The target is a guanylate cyclase from Geodermatophilus, or possibly a single domain of it. Its binding site combines a helix bearing both charged and nonpolar side chains, a neighboring strand, and loops that present acidic residues, a tryptophan and exposed backbone.

Target sequence: MPELTLDAAVDLTRTGDVWVFRGASVADRAIQTLTNAPVNHVGMAVVLEDLPPLLWHAELGRSLPDVWTGQHQRGVQLHDLADAVRTWRHRYGQRAWLRQLVGPADDGGVTREMEDAVLRTIARLDGRPFPTTPGLARGWLTGRLRRGTSAETVYCAELVATTYTAMGLLDGRRPRNAYDPGSFWSGDDLRLLRGATLGPEIPVEVPAQRTR

Starting minibinder, 67 residues: DDDDADAADDPTPEARRALRQLRQMIREVERTGMKAIFDGVDFNLDLPKLSIRNQLKLIVKARRAMR

Predicted structure:
Amino acid sequence: MPELTLDAAVDLTRTGDVWVFRGASVADRAIQTLTNAPVNHVGMAVVLEDLPPLLWHAELGRSLPDVWTGQHQRGVQLHDLADAVRTWRHRYGQRAWLRQLVGPADDGGVTREMEDAVLRTIARLDGRPFPTTPGLARGWLTGRLRRGTSAETVYCAELVATTYTAMGLLDGRRPRNAYDPGSFWSGDDLRLLRGATLGPEIPVEVPAQRTR
Amino acid sequence: DDDDADAADDPTPEARRALRQLRQMIREVERTGMKAIFDGVDFNLDLPKLSIRNQLKLIVKARRAMR
């Protein structure tokens, strides 16, 4: 896929689009191997009228304040999307890709009902400390948490899957921990309901530090 | 009141009053740069009366105005 500048990708993205992050460091490759997922992190775009795009995700970093609470904390949170992508590139060494959601609305986006479901999910989950469910996290993450940063990889995928389920895009009877970041990569044939699809990975160029 | 699509999300008179007041305060800060306007505002009391959509919109706009 042709590369987009960050500015172009920010203008293009819509609610439900998946943003995928992958690093090339030894630590990043180790996590990718141990989780059997080609990516380190995923999040979902939230794009409301009259606001800049936001990134909805679960992360262990405290580099950016949660938009909702204003606090620098770990866990489930909203960030300004462009700020998050720049931070992940420059601070965490992660490249970004955009997968556009083609949804059931007339313009190919999500319906107002689906957007409302996203907002209810945010209101329910935003600001939760990570990990919030030690028993579930322990049962799924024991093999992954032994390597340090694998918890973020698990929870970020669970969050996107939970949000997609609330939108009616995934079957609510399937366990949320059945999804990992690789589920949202194009090589993993993720089937969505409502006739929706995720598009190909579009690489996103992040300008060098100092905005050039 | 004179609100647009946002008012449809918050139909009660109490919610519409809160929405109108907070929007006016944000516009005043944007116009004047006087961040002290928010010193008398209790976002924890007024925001929960609003829909989630309007709470998020107001919070994001307020944070941008205060930069």
């Amino acid at each position: 896929m042709p590369e987009l500048t960050l500015d172009a990708a920010v203008d293009l993205t819509r609610t439900g689009d998946v943003w995928v992050f992958r690093g090339a460091s030894v630590a990043d490759r180790a996590i990718q191997t141990l989780t059997n997922a080609p990516v380190n992190h995923v999040g979902m775009a939230v794009v409301l009228e009259d606001l800049p795009p936001l990134l909805w995700h679960a992360e262990l970093g405290r580099s950016l304040p949660d938009v909702w609470t204003g606090q620098h904390q770990r866990g489930v949170q909203l960030h300004d999307l462009a700020d998050a992508v720049r931070t992940w590139r420059h601070r965490y060494g992660q490249r970004a890709w955009l997968r556009q959601l083609v949804g059931p609305a007339d313009d190919g986006g999500v319906t107002r009902e689906m957007e409302d479901a996203v907002l209810r999910t945010i209101a329910r989950l935003d600001g939760r400390p990570f990990p919030t469910t030690p028993g579930l996290a322990r049962g799924w993450l024991t093999g992954r948490l032994r390597r340090g940063t694998s918890a973020e990889t698990v929870y970020c995928a669970e969050l996107v899957a939970t949000t997609y389920t609330a939108m009616g895009l995934l079957d609510g009877r399937r366990p949320r921990n059945a999804y990992d970041p690789g589920s949202f990569w194009s090589g993993d044939d993720l089937r969505l309901l409502r006739g929706a699809t995720l598009g190909p990975e579009i690489p996103v160029e992040v300008p060098a530090q100092r905005t050039r | 009141d004179d609100d647009d699509a946002d008012a449809a999300d918050d139909p009660t008179p109490e919610a519409r009053r809160a929405l109108r007041q907070l929007r006016q305060m944000i516009r005043e800060v944007e116009r004047t740069g006087m961040k002290a306007i928010f010193d008398g505002v209790d976002f924890n009391l007024d925001l929960p009366k609003l829909s989630i959509r309007n709470q998020l919109k107001l919070i994001v706009k307020a944070r941008r105005a205060m930069r």

The starting design met this site mainly through its fourth helix, with a salt bridge from D9 in its first helix to the target's R112. All structures and effects on binding described here were computed, and none has been tested experimentally. Each step was compared with the best design so far, called the parent.

## Step 1: M34D/I59T

The binder's M34 sat in a loop with no steady target contact, while I59, in helix 4, leaned on the target's W68. For this variant, the predicted strength of binding grew, and it became the parent.

T59 still met W68, suggesting that a smaller β-branched side chain sufficed there, and D34 stayed off the interface. The binder's K61 gained a salt bridge to the target's D50, which may have helped, though neither change could be credited alone.

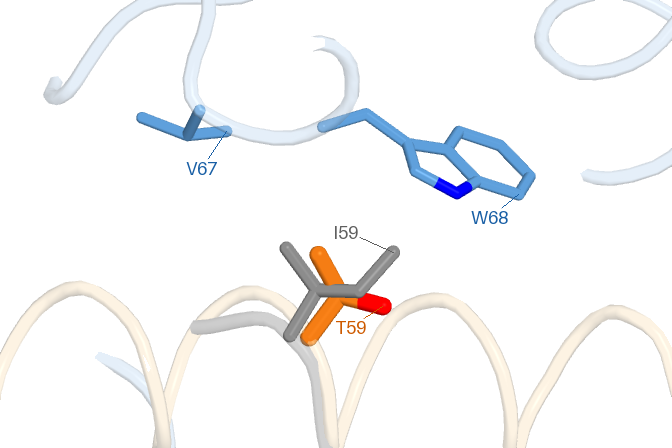
I59T beside the target's V67 and W68, with the old side chain gray, the new one orange and target residues blue. Here and below, any dashes link polar atoms that lie close in one sampled model; the text follows the consensus of the predictions, so the two can differ.

## Step 2: G40A/D42L

Neither G40 nor D42, both in the binder's helix 3, had a steady contact with the target. Predicted binding improved, and both changes were carried forward.

The new residues made no steady contact either. Alanine and leucine favor helices more than glycine and aspartate do, so the benefit may have come through the binder's own fold.

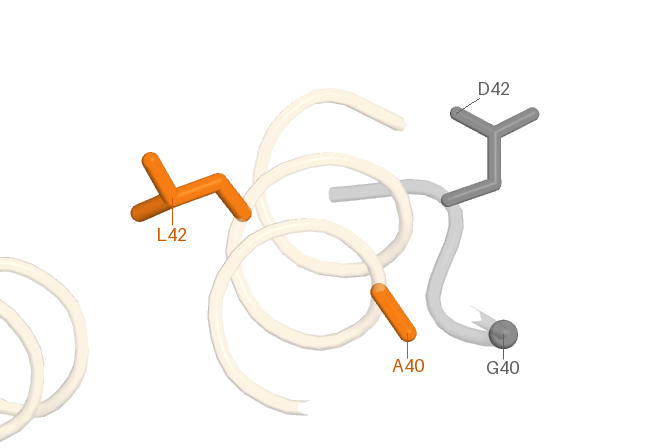
G40A/D42L, with the old binder laid onto the new pose and no target residue close enough to draw.

## Step 3: L56M/K57Y

In helix 4, L56 nestled against the target's L48, W68 and L78, and K57 lay along its L51. The predicted outcome was a loss of affinity, so the parent stayed.

M56 kept W68 but traded the target's two leucines for L119 and I122. Y57 retained L51 and hydrogen-bonded to the target's D50. Leucine may have fitted the hydrophobic patch better, or the positive charge at 57 may have been missed beside an acidic loop.

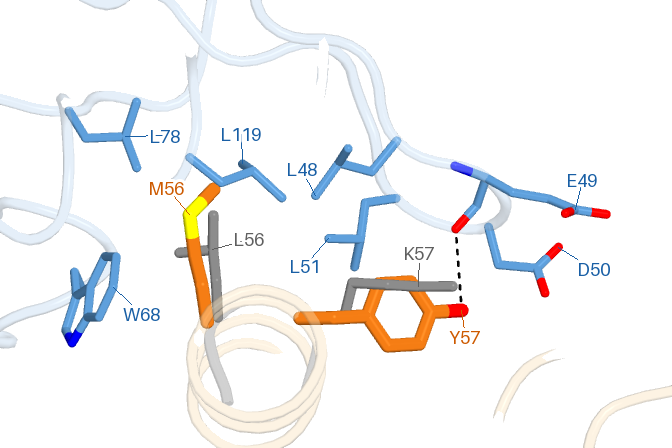
L56M/K57Y with the target's L48, E49, D50, L51, W68, L78 and L119.

## Step 4: A5L/R64E

A5, in helix 1, only grazed the target's E49. R64, in helix 4, rested on the target's P52 and formed a salt bridge with its D80. In the model, binding moved downward, and the changes were dropped.

L5 made no more of E49 than alanine had, while E64 lost the salt bridge and scarcely reached P52. Placing a carboxylate near D80 was the likelier cost, and a new hydrogen bond from the binder's R63 to the target's V67 backbone did not compensate.

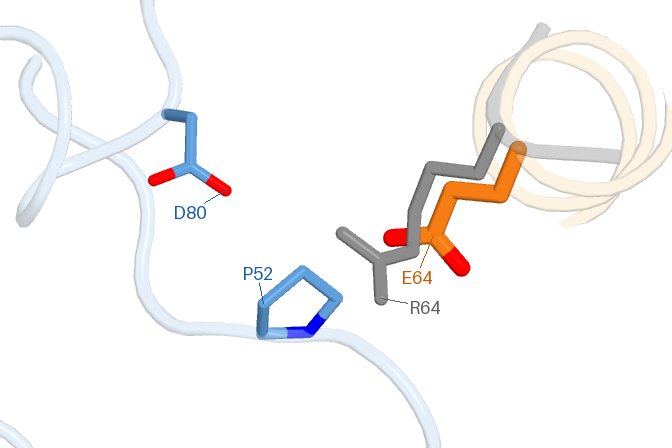
R64E beside the target's P52 and D80.

## Step 5: R53E/L56F

R53, in helix 4, formed salt bridges with the target's E115 and D116 and lay against its L119 and R112, despite the latter's like charge. L56 occupied the hydrophobic patch. According to the model, the pair probably lowered affinity sharply, and it was not kept.

The variant could not be placed reliably, so its contacts were unknown. Glutamate facing two acidic residues would be expected to repel them, though the bulkier phenylalanine may also have contributed.

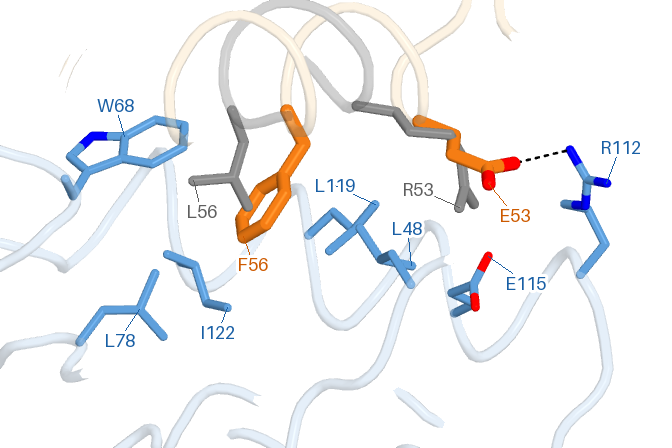
R53E/L56F with the target's L48, W68, L78, R112, E115, L119 and I122.

## Step 6: L56Y/R63E

L56 touched the target's L48, W68 and L78. Farther along helix 4, R63 hydrogen-bonded to the backbone of the target's W68 and T69 and lay against G70. The predicted strength of binding shrank greatly, leaving the parent in place.

No dependable pose emerged. Glutamate cannot donate hydrogen bonds as arginine does, and tyrosine would bring bulk and a hydroxyl into a nonpolar patch. Either could have been responsible.

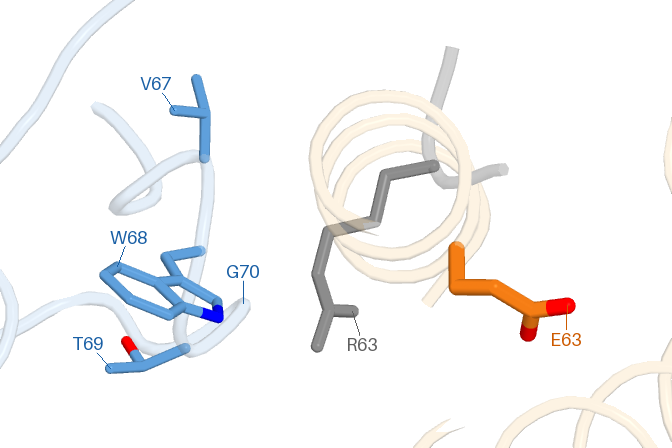
R63E with the target's V67, W68, T69 and G70, the variant laid onto the earlier design's pose.

## Step 7: D2Y/K61Q

D2, in the binder's N-terminal loop, sat near the target's like-charged E49 and D50. In this parent, K61 of helix 4 touched only the target's L51. Predicted binding held about level, and the parent was retained.

Y2 had no steady contact, while Q61 kept L51 and hydrogen-bonded to the D50 backbone. Removing the repulsion brought no net gain, and a long neutral side chain seemed acceptable at 61, unless the two effects canceled.

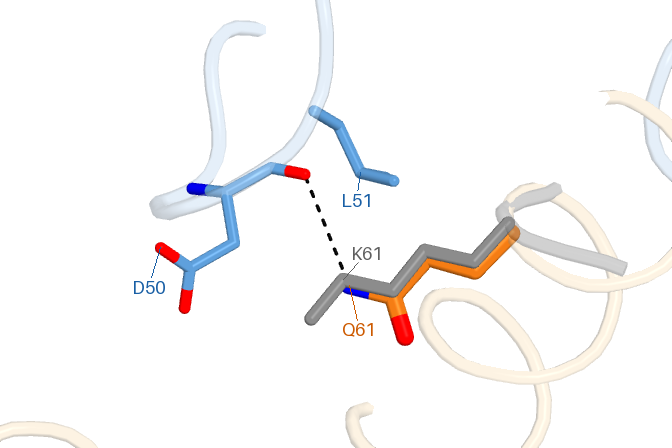
K61Q beside the target's D50 and L51.

## Step 8: L56F/R63F

These changes replaced the leucine on the hydrophobic patch and the arginine bonded to the target's W68 and T69 backbone. A loss of affinity was predicted, and neither was carried forward.

F56 kept leucine's partners and added the target's L54, L119 and I122. F63 lay against W68, T69 and G70 without the hydrogen bonds. Nearby contacts shifted too: the binder's K57 left the target's L51 for a salt bridge with E49, and its I52 left A123 for D116. The broader packing apparently did not make up for the lost hydrogen bonds or the altered seating of the helix.

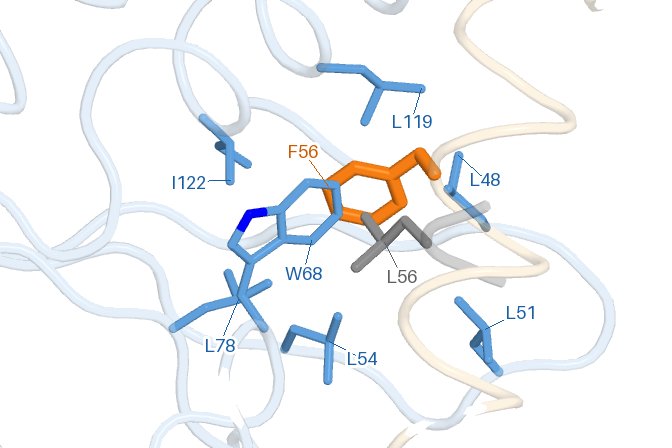
L56F with the target's L48, L51, L54, W68, L78, L119 and I122.

## Step 9: K61V/R64L

K61 lay on the target's L51, while R64 touched its P52 and paired with D80. Modeled binding moved far downward from the parent, which was kept.

The model found no trustworthy placement. Both changes stripped long, positive side chains from beside an acidic surface. Since glutamine had been tolerated at 61, the charge there was probably not the issue. Valine's short, helix-disfavoring shape or the loss of R64 seemed more plausible.

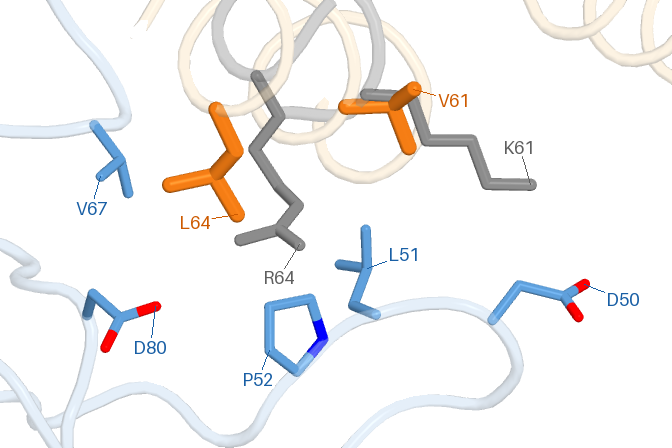
K61V/R64L with the target's D50, L51, P52, V67 and D80.

## Step 10: R53K/R63E

R53 bridged to the target's E115 and D116, and R63 bonded to the loop backbone at W68 and T69. The model suggested that the pair probably lowered affinity by a wide margin, and it was set aside.

The pose was too uncertain to read. Lysine preserved the charge at 53, but R63E had also been part of the large predicted loss in step 6, so the lysine could not be judged here.

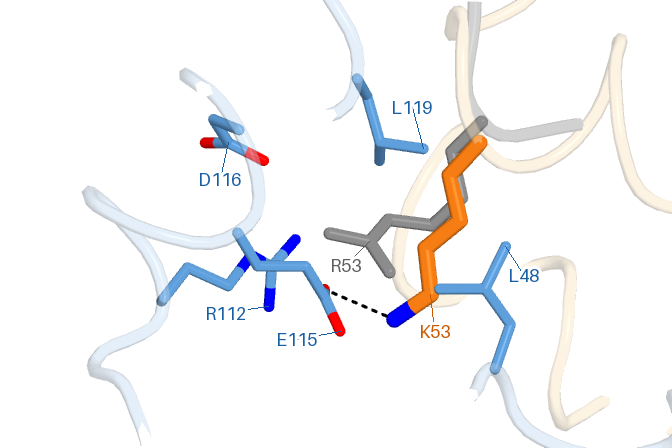
R53K with the target's L48, R112, E115, D116 and L119.

## Step 11: R53E/K57V

R53 engaged the acidic pair on the target's helix, and K57, one turn along, covered the target's L51. For this variant, the computed strength of binding fell steeply, and the parent remained.

Again there was no reliable pose. Charge reversal at 53, shared with step 5, was the natural suspect, although valine also removed length and charge at 57.

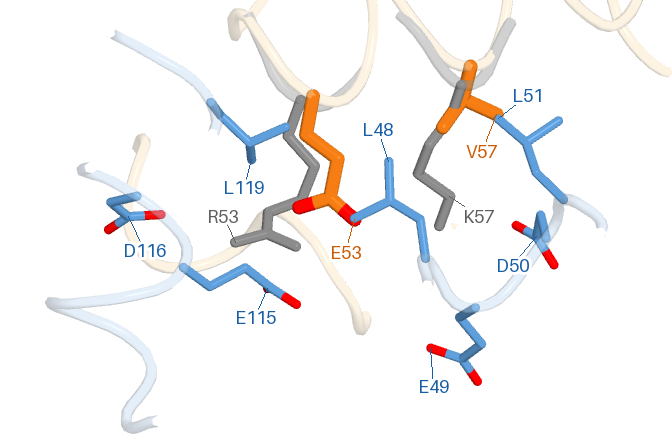
R53E/K57V with the target's L48, E49, D50, L51, E115, D116 and L119.

## Step 12: D2E/R53N

D2 lay near the target's E49 and D50, and R53 contacted its R112, E115, D116 and L119. Predicted binding worsened greatly, so the changes were discarded.

E2 made no steady contact, and N53 kept only L119, losing both salt bridges. Position 2 had accepted a more drastic change in step 7, which pointed to the short, neutral asparagine as the cause.

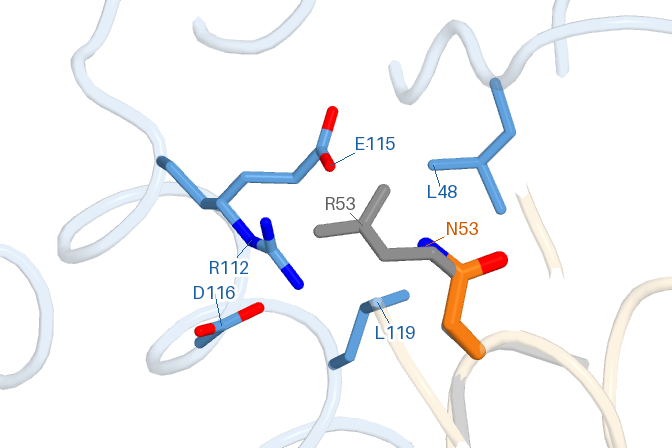
R53N with the target's L48, R112, E115, D116 and L119.

## Step 13: R53H/R63K

This step replaced the arginine facing the target's E115 and D116 and the one bonded to its W68 and T69 backbone. The prediction was a large loss of affinity, and the parent stood.

The complex could not be modeled with confidence. Histidine is shorter and mostly uncharged, and lysine lacks the broad guanidinium that can donate to several acceptors at once, so both anchors may have weakened.

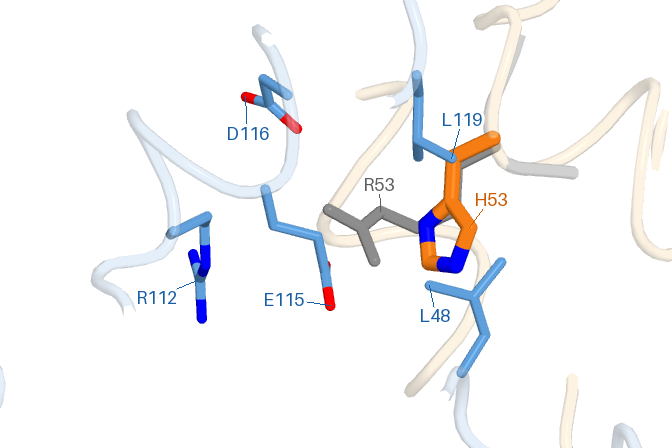
R53H with the target's L48, R112, E115, D116 and L119.

## Step 14: R53K/K57Y

In the parent, R53 paired with both E115 and D116 of the target, and K57 touched its L51. In the model, binding moved well downward, and the variant was not kept.

K53 held E115 and L119 but lost D116, while Y57 stayed on L51. Positive charge alone seemed insufficient at 53, perhaps because lysine did not span both carboxylates. K57Y had also featured in the predicted loss in step 3 and may have shared the blame.

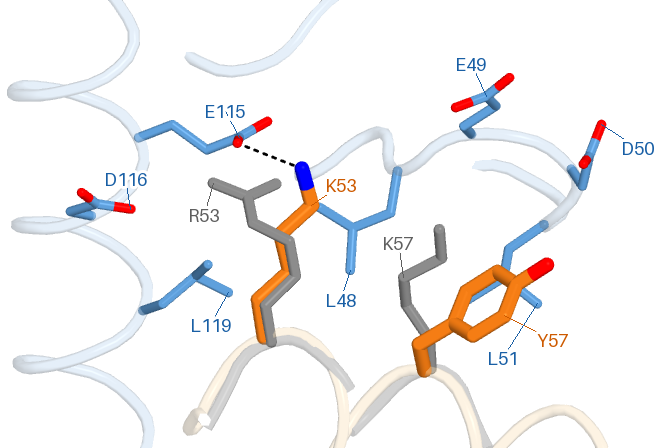
R53K/K57Y with the target's L48, E49, D50, L51, E115, D116 and L119.

## Step 15: I26V/L45P

I26, in the binder's helix 2, and L45, in a loop, had no steady target contacts. According to the model, the pair probably boosted affinity substantially, and the variant became the parent.

Both positions stayed off the interface, but helix 1 engaged more fully. The target's R112 gained a backbone hydrogen bond with the binder's A5 and a salt bridge with D6, although the binder's D9 now lay near the target's like-charged D116. R53 lost its packing against E115 but kept both salt bridges. A stiffer loop or adjusted core may have repositioned helix 1, but the two changes were not tested separately.

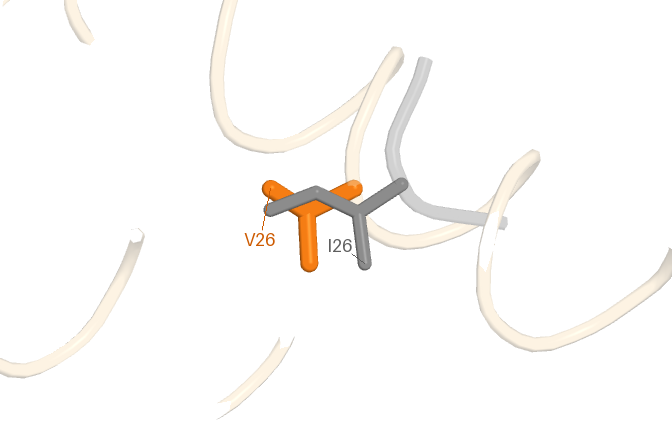
I26V, with no target residue close enough to draw.

## What the predictions favor

The best design overall came from step 15 and carried I26V/M34D/G40A/D42L/L45P/I59T. It had a confidently modeled interface and was predicted to bind far better than the start.

Final sequence: DDDDADAADDPTPEARRALRQLRQMVREVERTGDKAIFDAVLFNPDLPKLSIRNQLKLTVKARRAMR

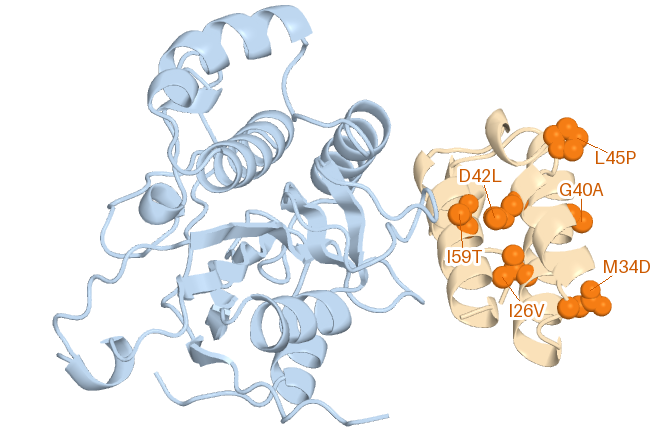
The final complex, with the target pale blue, the binder pale orange and side chains that differ from the start as orange spheres.

Of the retained changes, only I59T touched the target, so the predictions favored preserving most of helix 4 and adjusting the fold behind it. Along that helix, they favored arginine at 53 for the target's E115 and D116, leucine at 56 for W68 and L78, and arginine at 63 for the W68 and T69 backbone. The binder's I52 and V60, never varied, supplied nonpolar contacts to the target's helix and loops, and threonine sufficed at 59.

Long, basic side chains at 57, 61 and 64 suited the target's loop from E49 to P52, with glutamine tolerated at 61, although the salt bridge from R64 to the target's D80 was absent from the final model. Aspartates at binder positions 6 and 9 complemented the target's R112.

With the caution that changes always came in pairs, the predictions argued against replacing R53 or R63, even with lysine, and against methionine or aromatics at 56, tyrosine or valine at 57, and glutamate or leucine at 64.